The target was a transposase IS30-like helix-turn-helix domain-containing protein from Leuconostoc. Its binding site was a mostly helical surface, with a hydrophobic patch bordered by polar and charged side chains.

Target sequence: MTSLSSQERTVIQTLLELNYSVRAIARFINRSPATVSVEIHQVTPYKADIAHALALKKRHLRGRHHTH

The binder was a nanobody, numbered here sequentially along its chain and not by an antibody scheme.

Starting sequence: QVQLVETGGGLVQPGGSLRLSCTASGFTLSNYNNTWYRQAPGKQRELVAVIYSDDDRTNYTDSVRGRFTISRDNTKNMVYLQMNSLKPEDTAVYYCNVLGYSSWGQGTQVTVSS

All structures were predicted, and every effect came from comparing modelled interfaces, with nothing measured.

In the starting model, the nanobody's CDR loops lay against the target's Gln7, Glu8, Thr10, Val11, Thr14, Phe28 and Ile29, while its framework reached Leu15, Tyr20, Arg27 and Phe28. Each mutant was made from, and compared with, the best design up to that point, called the parent.

Swapping asparagine 33 to arginine, in CDR1, lowered predicted affinity. The asparagine had rested against the target's Gln7 and hydrogen-bonded to its backbone. Arginine still touched Gln7 and reached Thr10, but its hydrogen bond went to Thr10 instead. Nearby, the binder's Ser53 gained a backbone hydrogen bond to Gln7 and Asp54 lost its packing there. The longer side chain seemed to rearrange this polar corner without improving it.

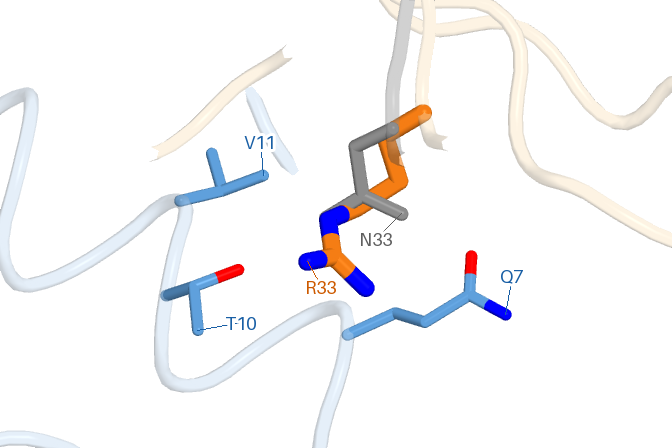
Asparagine 33 to arginine beside Gln7, Thr10 and Val11, with the old side chain in gray, the new one in orange and target residues in blue. In every panel, a dashed line is a polar contact in that particular model; the text follows the consensus of the predictions, so the two can differ.

The mutant with leucine 99 changed to isoleucine, in CDR3, ranked better and became the parent. Both side chains lay against Thr10, Val11 and Thr14 on one face of a target helix, and the binder's Asn33 now also hydrogen-bonded to Thr10. Isoleucine is as large and hydrophobic as leucine but branches closer to the backbone, so the gain may have come from a better fit to the same surface.

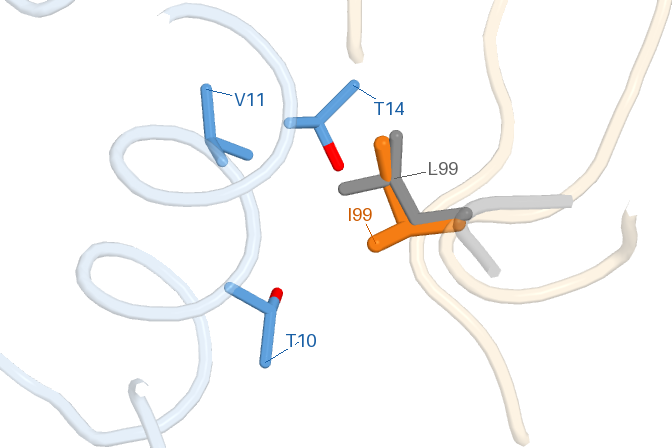
Leucine 99 to isoleucine, with the target's Thr10, Val11 and Thr14.

Combining valine 50 to threonine, tyrosine 52 to lysine and isoleucine 99 to tyrosine made predicted affinity fall steeply. In the parent, Val50 had touched the target's Phe28, Tyr52 had covered Gln7, Glu8 and Val11, and Ile99 had sat beside Thr10, Val11 and Thr14. The mutant could not be placed reliably on the target, and the damage could not be assigned to any one swap.

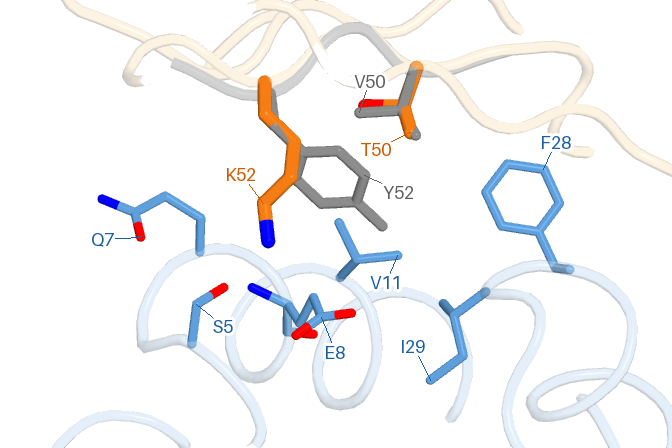
Tyrosine 52 to lysine and valine 50 to threonine, overlaid on the parent's pose near the target's Gln7, Glu8, Val11 and Phe28.

Tyrosine 52 to valine, alone in CDR2, scored far below the parent and left the binding pose uncertain. The tyrosine ring had offered a broad, flat surface to the target's Val11 and to the neighbouring Gln7 and Glu8. Valine kept the hydrophobic character but was probably too short to span them.

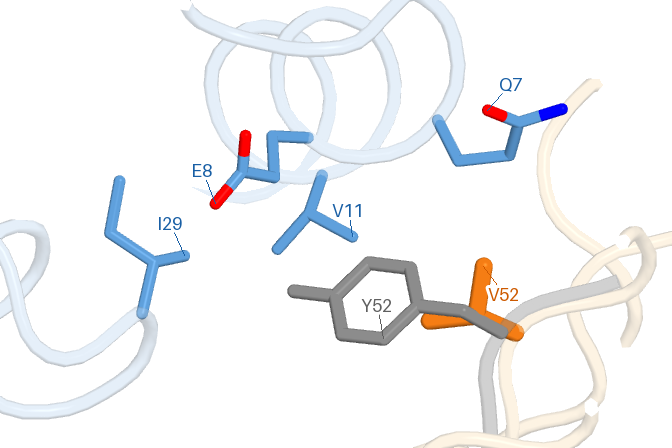
Tyrosine 52 to valine, with the target's Gln7, Glu8, Val11 and Ile29.

A mutant carrying serine 53 to glycine, aspartate 54 to arginine and isoleucine 99 to valine ranked worse. Gly53 made a backbone hydrogen bond to the target's Gln7, but Arg54 only grazed that residue, where the aspartate had leaned on it. Val99 kept Thr10 while losing Val11 and Thr14, and the binder's Arg65 lost its hydrogen bond to the backbone of Arg27. Thinner hydrophobic packing at position 99 was a plausible cause, though it was not tested separately.

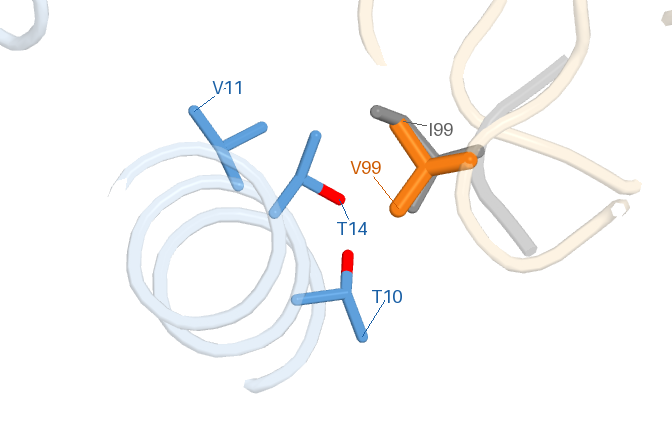
Isoleucine 99 to valine, with the target's Thr10, Val11 and Thr14.

With asparagine 33 to isoleucine, serine 53 to alanine and asparagine 59 to aspartate, predicted affinity rose, and all three swaps passed into the new parent. Ile33 gave up the asparagine's hydrogen bonds but laid a nonpolar surface across the target's Gln7, Thr10 and Val11. Ala53 hydrogen-bonded to Gln7 through its backbone, where serine had hardly made contact, and Asp59 stayed against Phe28 and Ile29.

Elsewhere, the binder's Tyr37 met Leu18 and its Arg57 gained a hydrogen bond to the backbone of Ile29, while Asp54 stopped packing against Gln7. The gain belonged to the combination, since none of these swaps was made alone.

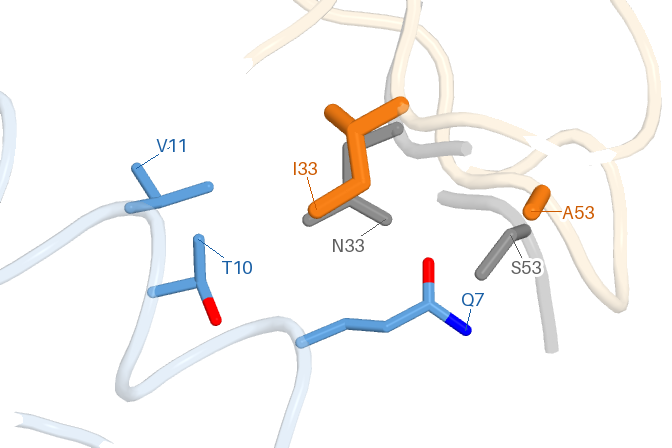
Asparagine 33 to isoleucine and serine 53 to alanine, with the target's Gln7, Thr10 and Val11.

Arginine 57 to isoleucine, in CDR2, was predicted to be strongly deleterious. The arginine had lain along the target's Glu8, formed a salt bridge with it and donated a hydrogen bond to the backbone of Ile29, tying two target helices to the loop. Isoleucine made no lasting contact, as might be expected of a shorter side chain with neither a charge nor a donor.

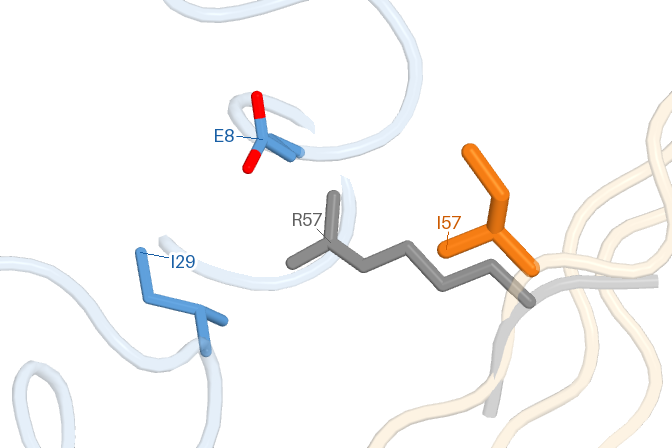
Arginine 57 to isoleucine, with the target's Glu8 and Ile29.

Changing valine 50 to phenylalanine, tyrosine 52 to asparagine and aspartate 59 to phenylalanine gave a mutant that ranked far worse. No dependable pose emerged. The swaps put bulky rings at two positions that had touched the target's Phe28 and removed the ring over Gln7, Glu8 and Val11. Crowding, lost packing or both could have been responsible.

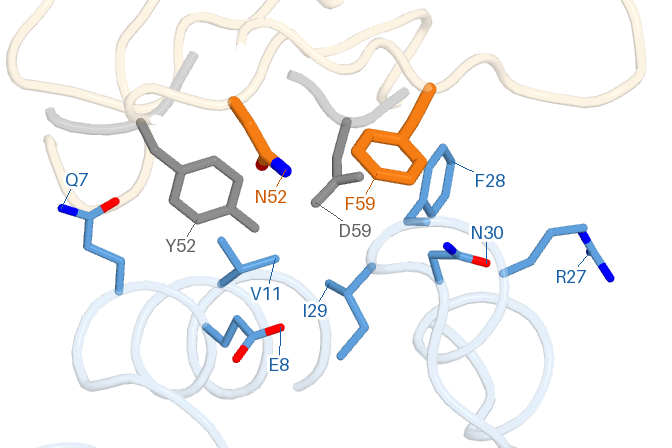
Aspartate 59 to phenylalanine and tyrosine 52 to asparagine, with target residues including Gln7, Glu8, Val11, Phe28 and Ile29.

Predicted affinity was much lower after isoleucine 33 to phenylalanine, arginine 57 to lysine and isoleucine 99 to valine. The parent's two isoleucines had shared the target's Thr10 and Val11, and the swaps enlarged one while shortening the other. Lysine preserved the charge that had faced Glu8 but lacked arginine's broad hydrogen-bonding head. The mutant's placement was too uncertain to show which change mattered.

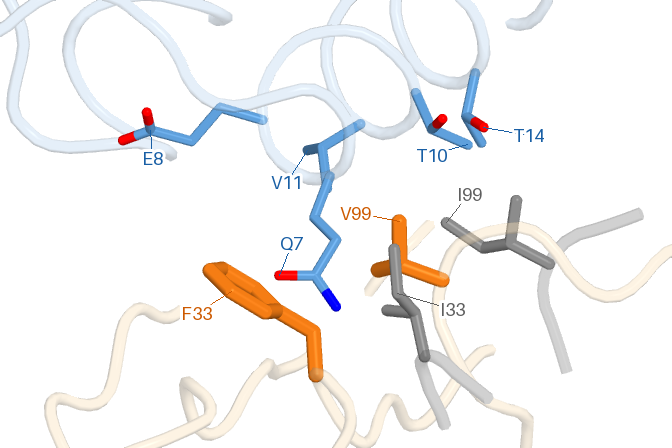
Isoleucine 33 to phenylalanine and isoleucine 99 to valine, with the target's Gln7, Glu8, Thr10, Val11 and Thr14.

The single swap of tyrosine 52 to leucine also scored far below the parent, again without a trustworthy pose. Leucine reaches further than valine, yet it did not replace the ring against the target's Gln7, Glu8 and Val11. This suggested that the position needed tyrosine's shape, and perhaps its hydroxyl, beyond simple hydrophobicity.

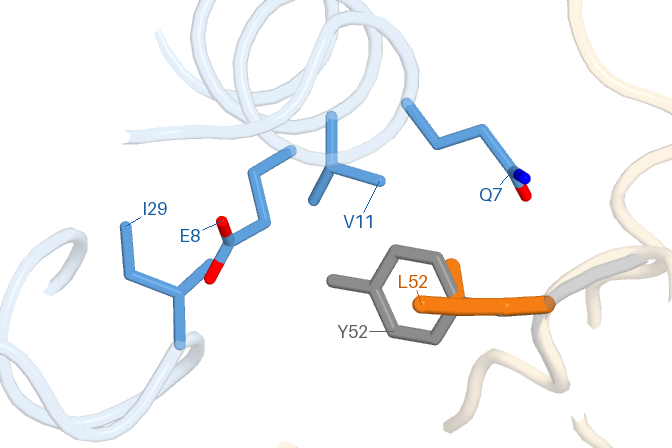
Tyrosine 52 to leucine, overlaid on the parent's pose with the target's Gln7, Glu8, Val11 and Ile29.

Aspartate 54 to asparagine, in CDR2, was predicted to be beneficial and was carried forward. In the parent the aspartate had hydrogen-bonded to the target's Gln7, whereas the asparagine had no consistent partner, so the contacts did not explain the gain. Removing a negative charge from a loop that already held several, not far from the target's Glu8, may have helped.

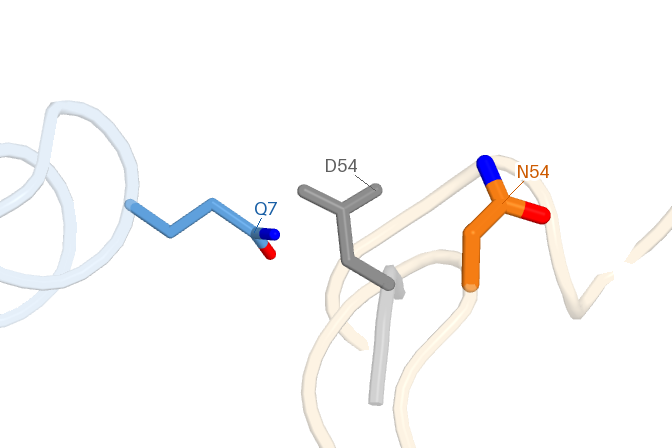
Aspartate 54 to asparagine, with the target's Gln7.

When arginine 57 went to tyrosine, predicted affinity fell sharply and the complex no longer had a well-defined arrangement. Tyrosine is large and can donate a hydrogen bond, but it could not reproduce the salt bridge to the target's Glu8. Together with the isoleucine mutant, this pointed to a need for charge and reach at this position.

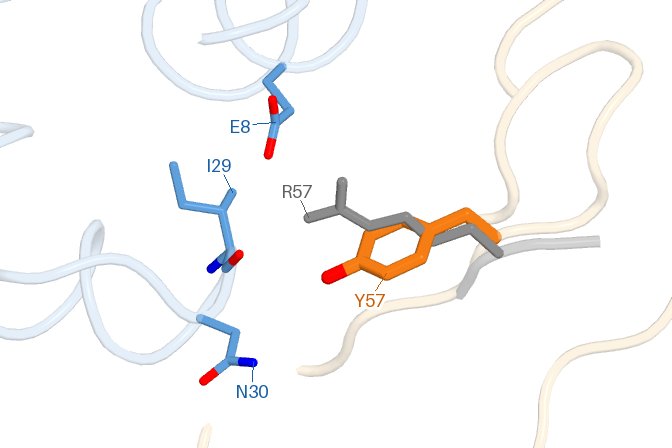
Arginine 57 to tyrosine, overlaid on the parent's pose with the target's Glu8, Ile29 and Asn30.

Isoleucine 33 to valine, tyrosine 52 to asparagine and isoleucine 99 to aspartate together ranked far worse. All three original side chains had touched the target's Val11. The swaps shrank that nonpolar cover and introduced a charge beside it, which probably contributed to the absence of a credible pose, although their separate effects were unknown.

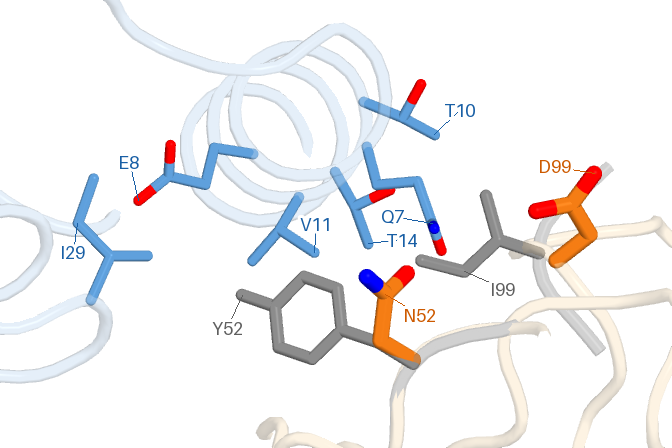
Tyrosine 52 to asparagine and isoleucine 99 to aspartate, overlaid on the parent's pose near the target's Gln7, Glu8, Thr10 and Val11.

Valine 50 to leucine, in CDR2, scored below the parent. Leucine kept the valine's contact with the target's Phe28 and extended to Val11, but the binder's Ile33 lost its own contact with Val11. The larger side chain appeared to compete with a neighbour for the same surface.

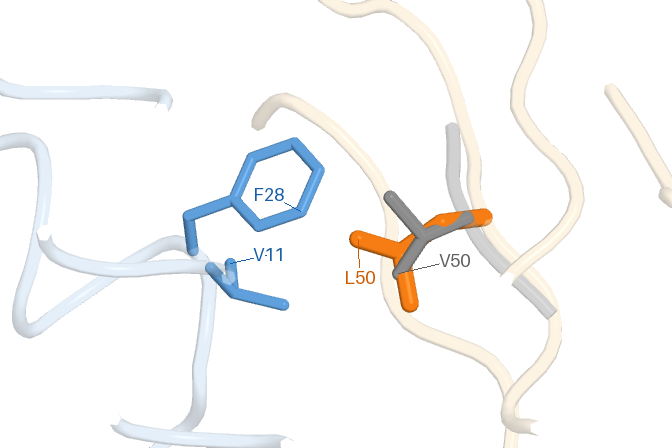
Valine 50 to leucine, with the target's Val11 and Phe28.

For the mutant with isoleucine 33 to asparagine, isoleucine 99 to aspartate and serine 102 to aspartate, predicted affinity was far lower. Its position on the target was unresolved. Ser102 had made no regular contact, whereas both isoleucines had covered the target's Thr10 and Val11. Asparagine at 33 had been compatible with a pose in earlier parents, so the new charges, especially at 99, were the likelier culprits, though neither was isolated.

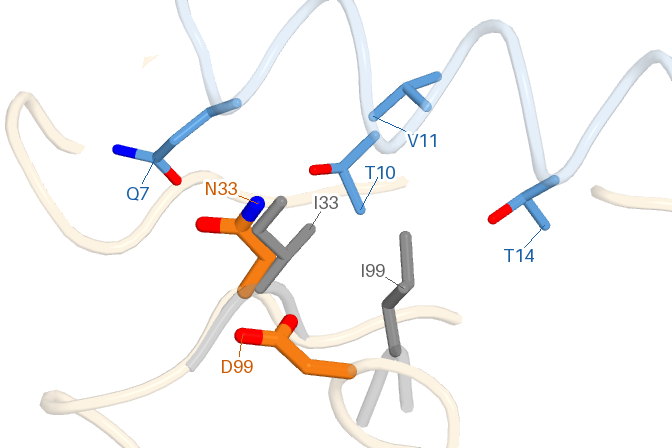
Isoleucine 99 to aspartate and isoleucine 33 to asparagine, overlaid on the parent's pose with the target's Gln7, Thr10, Val11 and Thr14.

Swapping aspartate 59 to valine, in CDR2, was predicted to be highly deleterious. Valine held on to the target's Phe28 but lost Ile29. The binder's Arg57 also lost its packing against Glu8 and its hydrogen bond to the Ile29 backbone, and Ile33 came away from Val11. Although its target neighbours were hydrophobic, position 59 seemed to suit a small polar side chain, possibly because that helped to position Arg57.

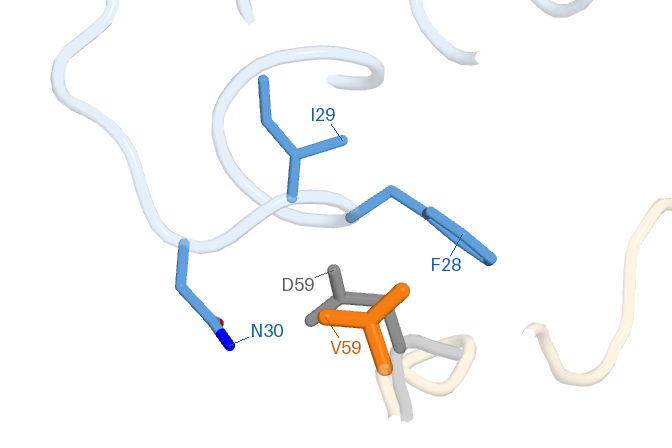
Aspartate 59 to valine, with the target's Phe28, Ile29 and Asn30.

Isoleucine 33 to serine ranked far worse than the parent. Serine merely brushed the target's Gln7, where isoleucine had spanned Gln7, Thr10 and Val11. The binder's Ala53 lost its backbone hydrogen bond to Gln7, and a contact gained between Ile99 and Thr14 did not compensate. Serine was probably too small to fill the space.

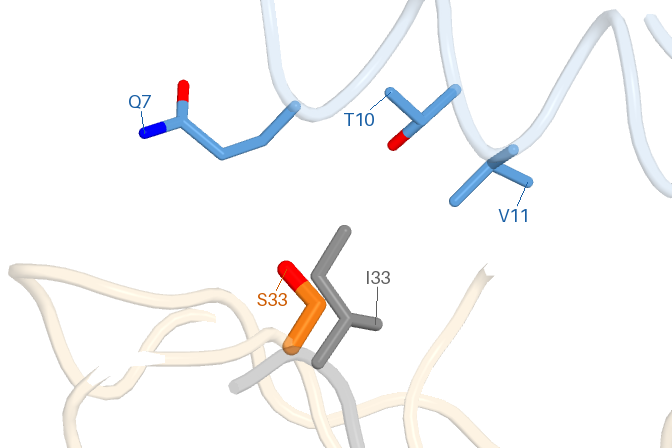
Isoleucine 33 to serine, with the target's Gln7, Thr10 and Val11.

With tyrosine 52 changed to tryptophan, predicted affinity fell a long way. The larger ring kept the target's Gln7, Glu8 and Val11 and added Ile29, and the binder's Ile99 reached Thr14. However, Ile33 lost its packing against Thr10, Arg57 against Glu8 and Asp59 against Ile29. Tryptophan seemed to gain surface by displacing its neighbours.

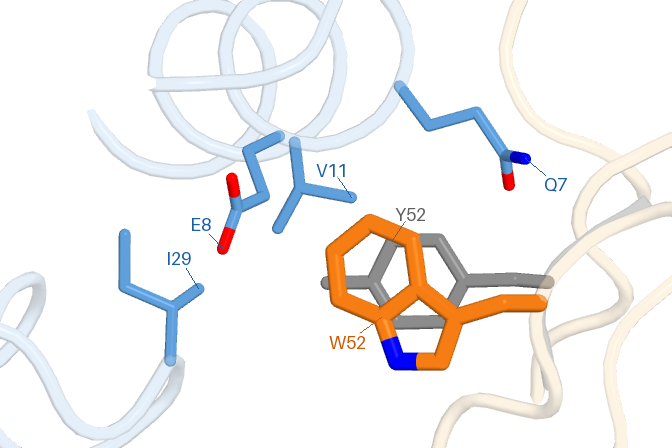
Tyrosine 52 to tryptophan, with the target's Gln7, Glu8, Val11 and Ile29.

The best design overall was the parent produced by aspartate 54 to asparagine. It also carried asparagine 33 to isoleucine, serine 53 to alanine, asparagine 59 to aspartate and leucine 99 to isoleucine. It ranked far better than the starting nanobody, and its interface was predicted with confidence.

Final sequence: QVQLVETGGGLVQPGGSLRLSCTASGFTLSNYINTWYRQAPGKQRELVAVIYANDDRTDYTDSVRGRFTISRDNTKNMVYLQMNSLKPEDTAVYYCNVIGYSSWGQGTQVTVSS

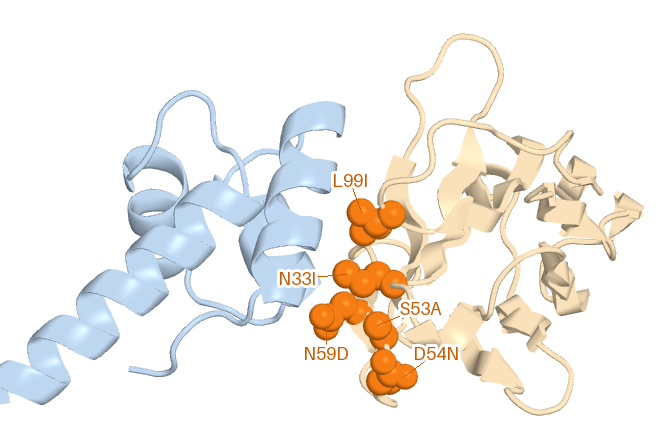
The final complex, with the target in pale blue, the binder in pale orange and side chains that differ from the start as orange spheres.

The predictions favored a closely fitted cover over the target's Gln7, Thr10 and Val11, built from the binder's Tyr52 and isoleucines at 33 and 99. They favored arginine at 57 to engage Glu8 and the Ile29 backbone, a compact valine at 50 against Phe28, and a small polar residue such as aspartate at 59. Alanine at 53 offered a backbone hydrogen bond to Gln7, and neutral asparagine was preferred to aspartate at 54. The framework, never varied, completed the modelled interface, with Tyr37 against Thr14 and Leu18, Leu47 against Leu15, Tyr20 and Phe28, Thr61 against Phe28, and Asp62 and Arg65 holding Arg27.

The predictions argued against replacing Tyr52 with either an aliphatic side chain or a larger ring, removing the charge at 57, enlarging position 50, or putting valine at 59 or serine or arginine at 33. Aspartate at 99 appeared only in poorly ranked combinations. Across the site, a new contact tended to be of little value when it cost a neighbouring residue its own.